# A helical minibinder against a Comamonadaceae protein-tyrosine-phosphatase

Target phosphatase: MNFLRPPPATKFLMVCRANICRSPMAQAVAQHLVEQAGLARDIVVDSAGTHVGSAKAKPDARAQTLLSQRGYALGKNRSRQVIAKDFDHYDLVLALDQANLNDLRQLCPAEHTHKLRLLLEYAEGVDLRDVPDPYYGNLQGFEHVLELCEAGARGLVASYQAFKR

Starting binder, 88 residues: MSLQEQIAELKRQIRENKAAMKAQHAKSLRTLAEAEKNPASARGRKTYHKLVVQDFATSMRFKRTLHEMENTLRNLELELAEVERKAA

Co-folded model of the target and the binder:
């Protein structure tokens, strides 16, 4: 009798400061690429923030508008705080910038620190390590964030596909 | 070999796999930290990116092996419980 539990999905958590701009955009882009690659049953992408507390904010309207215009779906997520349990639950915890990564290191149990990476470390051909915070900028700042998220997400999906081979 | 002995051996193998995974994570962190010291060139950045991708793949392969062992252990424990229930 073949009583085997199926392998759990691979779980990625995108993390920025407030979970209203960068990490929702990274989540939406990565989810779209996962679906386009036929991996929707194999990969789950979520997002959270390092400084959200109890807030349950909608993603920034500029981020939602740009994502919709580019054909990305975001769903109905609200901002949420990263908690210690997340480091056990997710296979990778992907910081959008160095400050996010530093904050995650303070919270992350030692046994899970190998899960902490900058998103752009997965982006091939991108010299930037940080996805800049677009909140106080203009719409071109959001477009730049989207392009960087696309590069990081392509690298993530490619890394998963290399693992499966 | 008895079911109890098979379960005990598999638990030992699971502990060994977890220890090997932890050792590999520590090695990977050191390798990436060393590679990060020389990211200035395009070749250095490409090498670093390859190591990041390899570290992910290696970590996931350990996790897959552990998952397979844990499935086997669960099935053996269910079998033992059935044998013990029938003997009661």
């Amino acid at each position: 009798m073949n009583f085997l539990r199926p392998p759990p999905a691979t779980k990625f958590l995108m993390v920025c400061r407030a979970n209203i701009c960068r990490s929702p955009m990274a989540q939406a882009v990565a989810q779209h690429l996962v679906e386009q690659a036929g991996l929707a049953r194999d990969i789950v992408v979520d997002s959270a923030g390092t400084h959200v507390g109890s807030a349950k904010a909608k993603p920034d309207a500029r981020a939602q508008t740009l994502l919709s215009q580019r054909g990305y779906a975001l769903g109905k997520n609200r901002s949420r705080q990263v908690i210690a349990k997340d480091f056990d639950h997710y296979d990778l915890v992907l910081a959008l910038d160095q400050a996010n990564l530093n904050d995650l290191r303070q919270l992350c149990p030692a046994e899970h620190t190998h899960k902490l990476r900058l998103l752009l470390e997965y982006a091939e051909g991108v010299d930037l390590r940080d996805v800049p915070d677009p909140y106080y900028g203009n719409l071109q700042g959001f477009e730049h964030v989207l392009e960087l998220c696309e590069a990081g997400a392509r690298g993530l999906v490619a890394s998963y596909q290399a693992f499966k081979r | 070999m008895s079911l109890q002995e098979q379960i005990a051996e598999l638990k030992r193998q699971i502990r060994e796999n977890k220890a090997a995974m932890k050792a590999q994570h520590a090695k990977s962190l050191r390798t990436l930290a060393e590679a990060e010291k020389n990211p200035a060139s395009a070749r250095g950045r490409k090498t670093y990116h390859k190591l990041v991708v390899q570290d992910f793949a290696t970590s996931m392969r350990f996790k897959r092996t552990l998952h397979e062992m844990e499935n086997t252990l669960r099935n053996l424990e269910l079998e033992l419980a059935e044998v013990e229930r029938k003997a009661a």

The binder laid its second helix across a largely hydrophobic patch formed by target F12, L92, Y122, Y160 and F163. On one side, that helix and part of the first met a charged edge made of target E121, E124, D127 and R129. On the other, the binder passed target D91 and H114 and followed the target's N-terminal loop.

All structures and outcomes here were computed, and none was confirmed by experiment.

## The hydrophobic patch and its surroundings

The first candidate carried F56->H in the binder's second helix, where the phenylalanine had rested against target F12, L92, S159 and Y160. This variant was predicted to associate far less readily than the starting design. It could not be placed reliably on the target, so there were no new contacts to inspect. A smaller, more polar ring was probably a poor match for such nonpolar surroundings, and F56 stayed.

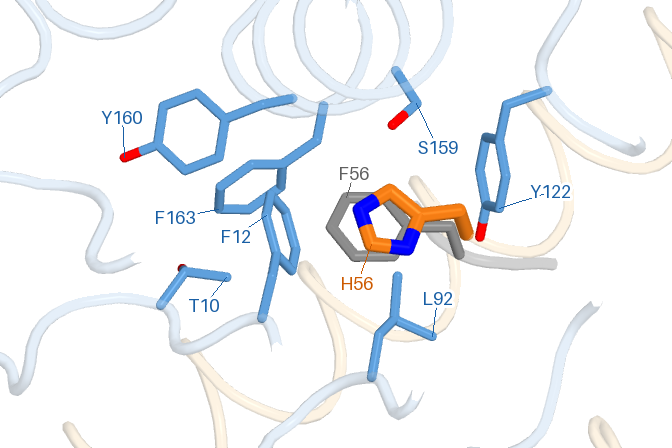
F56->H among target T10, F12, L92, Y122, S159, Y160 and F163, with the old side chain gray, the new one orange and target residues blue. Throughout, dashed lines are the polar contacts of just the one model drawn; only those that persist from model to model count as bonds in the text.

Next door, A57->E replaced an alanine that touched target F163. The change helped predicted binding and was carried forward. The glutamate reached target A162 as well as F163, suggesting that its methylene groups covered more of the target helix while its charge could remain in water.

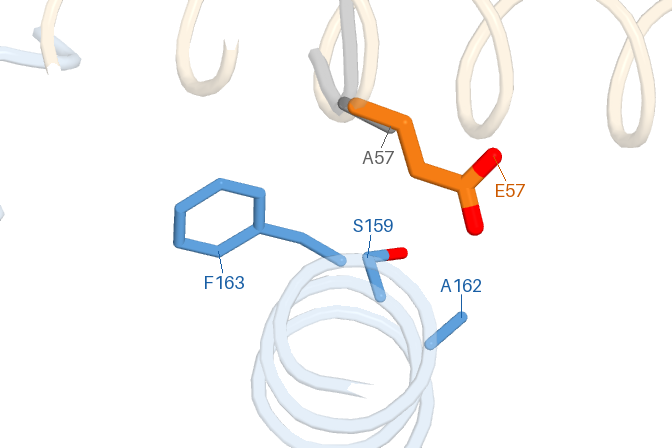
A57->E beside target S159, A162 and F163.

In the loop between the binder's helices, P39->I replaced a proline with no consistent target contact. It rendered the binder more potent in the prediction and joined E57 in the best design so far. The isoleucine leaned on target R129. Elsewhere, binder K63 moved away from the like charge of target K115, while binder E36 drew near that of target E121. The gain may have come from the added packing, from freeing the backbone of proline's constraint, or both.

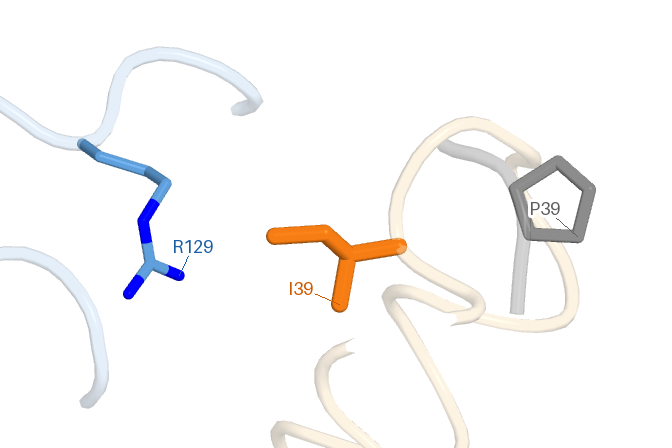
P39->I near target R129, with the earlier binder superimposed on the new pose.

## Around target D91 and H114

S59->Y put a large aromatic side chain on the second helix, where serine had no regular partner on the target. Computed binding held steady. The tyrosine hydrogen-bonded to target D91 and lay against both D91 and H114, but these contacts brought no evident benefit, perhaps because burying polar groups cost as much as it returned. The serine was retained.

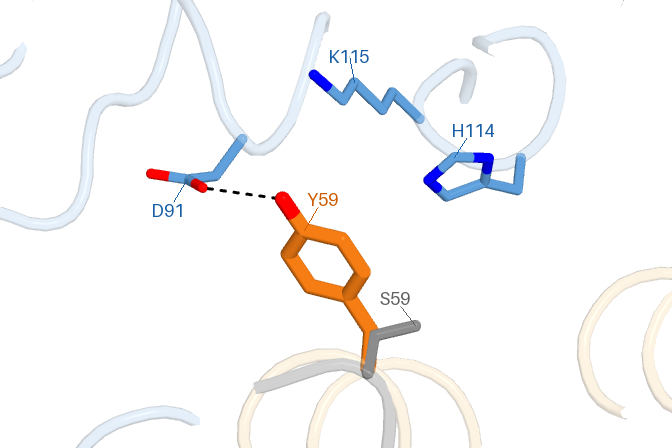
S59->Y with target D91, H114 and K115.

One turn along, K63->N exchanged a lysine that lay against target D91 and formed a salt bridge with it. Predicted affinity fell sharply, and the mutation was dropped. The asparagine hydrogen-bonded to the backbone of target D91 and to H114, and the binder shifted. Binder M21 gained contact with target H114, and binder F56 with target L156 and F163, but binder H25 lost its hydrogen bond to H114 and binder I39 left target R129. The long, charged lysine had probably helped hold a more favorable alignment.

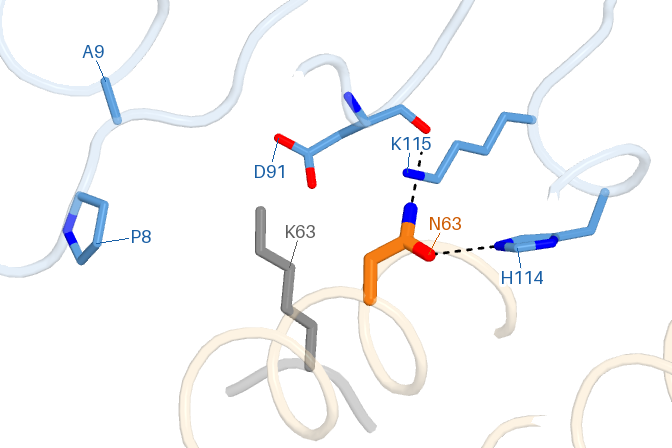
K63->N with target P8, A9, D91, H114 and K115.

## The charged edge and the middle of the second helix

On the binder's first helix, E36->D shortened a glutamate that formed a salt bridge with target R129 while sitting near target E121. The variant was modelled to associate about as readily as the best design so far, and was not adopted. Aspartate kept the bridge and avoided the nearby negative charge, although binder I39 lost its contact with R129. Either acid seemed able to serve here.

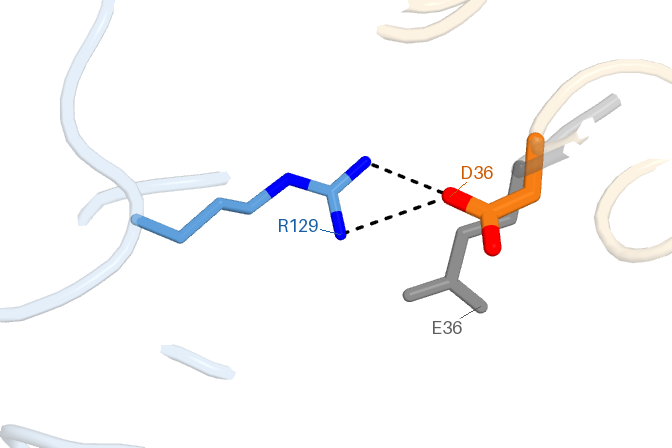
E36->D beside target R129.

H49->N altered a second-helix histidine that hydrogen-bonded to the backbone of target Y122 and nestled against Y122 and E124. The change badly hurt predicted binding, so H49 remained. Asparagine only grazed target E121 and A123. Although it can sometimes mimic histidine's hydrogen bonding, here it apparently lacked both the reach and the packing surface of the ring.

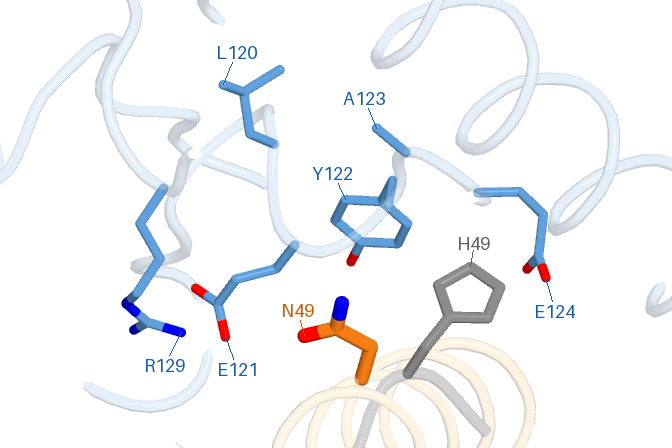
H49->N among target L120, E121, Y122, A123, E124 and R129.

S59->T added a methyl group to the binder serine that had no lasting target contact. It left the binder neither more nor less potent in the model, and was set aside. Threonine found no stable partner either. Taken with the tyrosine result, this suggested a tolerant position that contributed little.

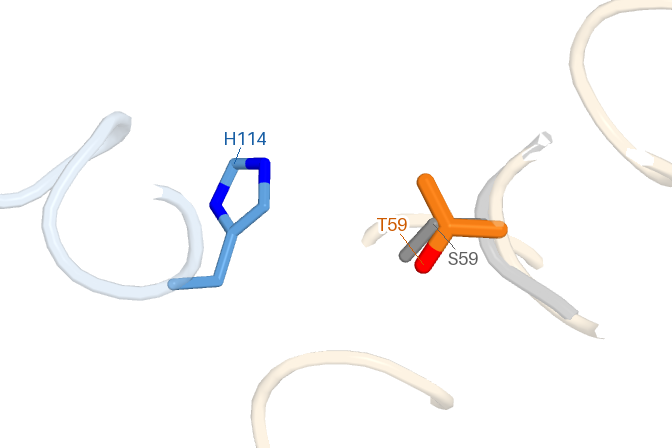
S59->T near target H114.

E36->F put an aromatic ring in place of the binder glutamate paired with target R129. Computed binding was far lower, and the candidate was discarded. The phenylalanine lay against R129, but the salt bridge was gone, as were the contacts of binder I39 with R129 and binder F56 with target Y122. Packing against the arginine appeared to be no substitute for pairing with its charge.

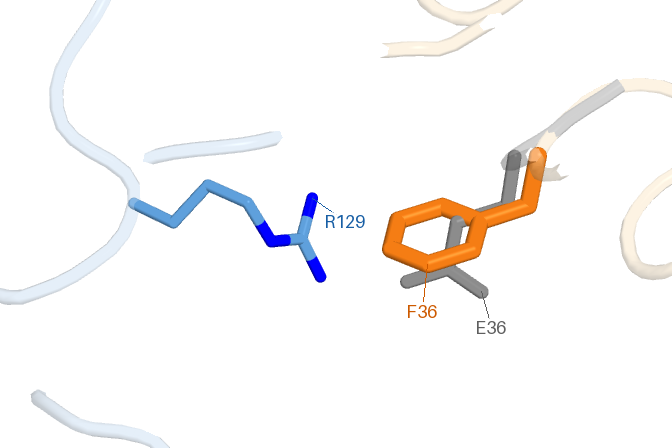
E36->F next to target R129.

In the middle of the second helix, M60->V replaced a methionine that touched target T10 and F163. Affinity was predicted to decrease steeply, so M60 was kept. No trustworthy bound arrangement emerged. Valine is short, branches close to the backbone and is less comfortable in a helix, so it probably could not fill the space that the flexible methionine had reached.

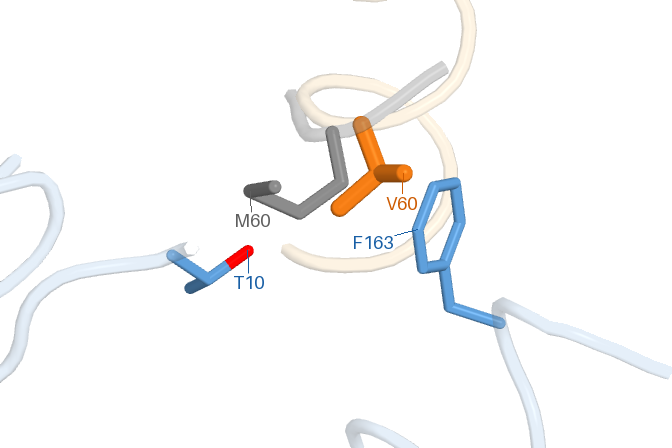
M60->V with target T10 and F163, the variant superimposed on the earlier design's pose.

E36->S placed a small, neutral side chain where the binder's glutamate had bridged to target R129. This variant was predicted to associate less readily than the best design so far, and E36 stayed. Serine made no persistent target contact, and binder F56 again lost touch with target Y122. Both uncharged replacements had fallen behind while aspartate held level, which pointed to the negative charge as the useful feature. Phenylalanine's bulk may have accounted for its larger penalty.

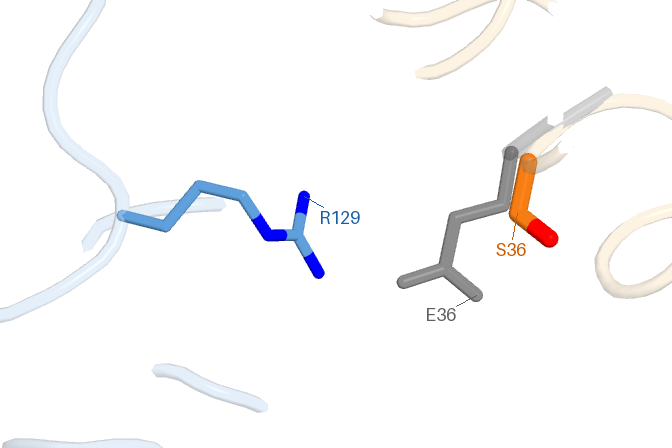
E36->S near target R129.

H49->M substituted a flexible, nonpolar chain for the binder histidine that touched target Y122 and E124 and hydrogen-bonded to the Y122 backbone. The change severely hurt modelled binding and was not kept. The variant had no dependable placement on the target. Since neither a polar amide nor a hydrophobic chain had stood in for histidine, the site probably favored ring shape and hydrogen bonding together.

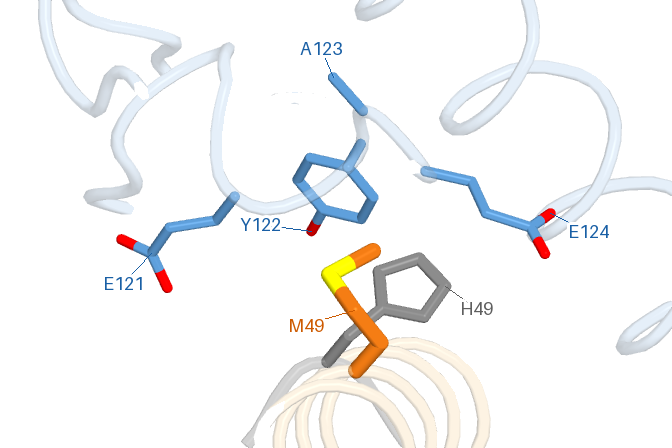
H49->M with target E121, Y122, A123 and E124.

## The two ends of the interface

Far along the second helix, N75->I replaced an asparagine that touched target N2 and hydrogen-bonded to the backbone of target F3. The binder's predicted potency was essentially unchanged, and N75 remained. Isoleucine settled against target L4, binder L78 picked up target F3, and binder M60 traded target T10 for D91. New hydrophobic contact plausibly offset the lost hydrogen bond.

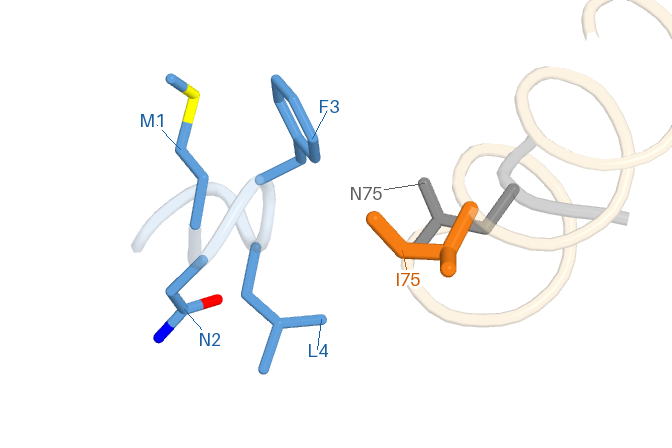
N75->I alongside target M1, N2, F3 and L4.

At the opposite end, I39->Y enlarged the binder loop residue that leaned on target R129. Modelled binding stayed level, so the isoleucine was retained. Tyrosine also lay against R129, and binder E36 no longer sat close to target E121. Either side chain seemed adequate, with nothing gained from the larger ring.

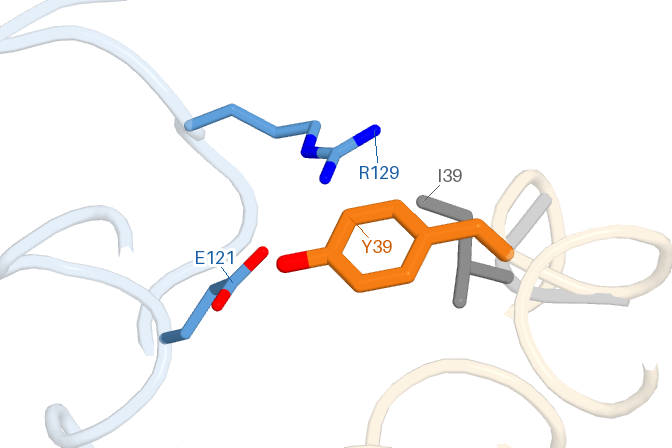
I39->Y with target E121 and R129.

## Target F163 and the adjoining pocket

R64->Q removed a positive charge from the second helix, at an arginine that only brushed target F163. Predicted affinity increased, and the mutation joined E57 and I39 in the best design so far. Glutamine made fuller contact with F163. A shorter, neutral side chain may have been easier to settle against the ring than a long, strongly hydrated one.

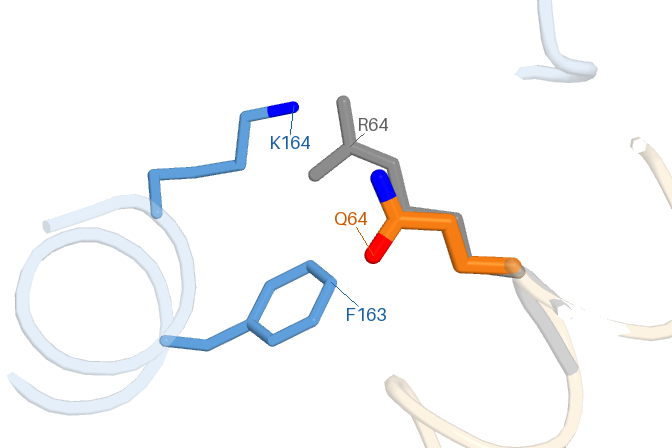
R64->Q beside target F163 and K164.

F56->Y added a hydroxyl to the binder ring seated among target F12, L92, Y122, S159 and Y160. The variant was predicted to associate far less readily than the best design so far, and F56 was retained. No reliable complex was obtained, so contacts could not explain the loss. Together with the histidine result, it suggested a snug pocket with little tolerance for polar atoms on the ring.

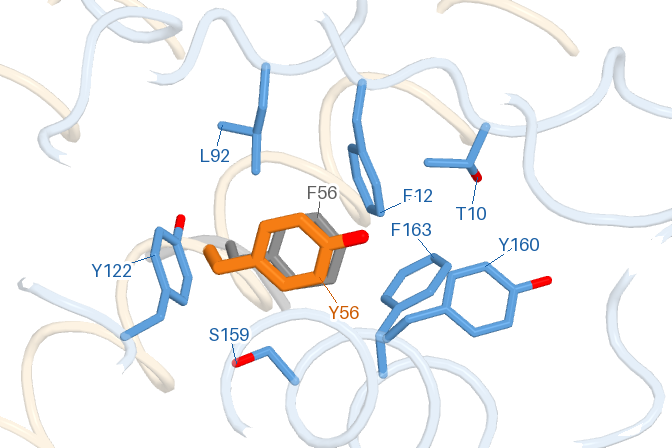
F56->Y among target T10, F12, L92, Y122, S159, Y160 and F163.

## The interface as a whole

The best design overall combined A57->E, P39->I and R64->Q, and was predicted to bind far better than the starting design.

Its sequence: MSLQEQIAELKRQIRENKAAMKAQHAKSLRTLAEAEKNIASARGRKTYHKLVVQDFETSMRFKQTLHEMENTLRNLELELAEVERKAA

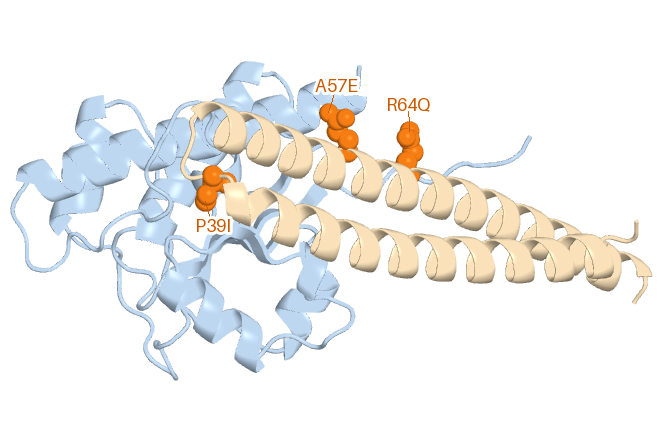
The final complex, with the target pale blue, the binder pale orange and the side chains that differ from the start shown as orange spheres.

At the center, the predictions favored phenylalanine at binder position 56, in the pocket around target F12, L92 and Y160, and methionine at 60, against target T10 and F163. Flanking these, they favored histidine at 49 for the target Y122 backbone, lysine at 63 for target D91, and an acid at 36 for target R129. They also preferred glutamate at 57 and glutamine at 64, both against target F163, and isoleucine or tyrosine over proline at 39.

Binder positions 59 and 75 tolerated the replacements tried, and extra contacts there earned no predicted gain. The changes to avoid, by these predictions, were a more polar ring at 56, a short branched residue at 60, loss of the histidine at 49, and removal of the charge at 36 or 63.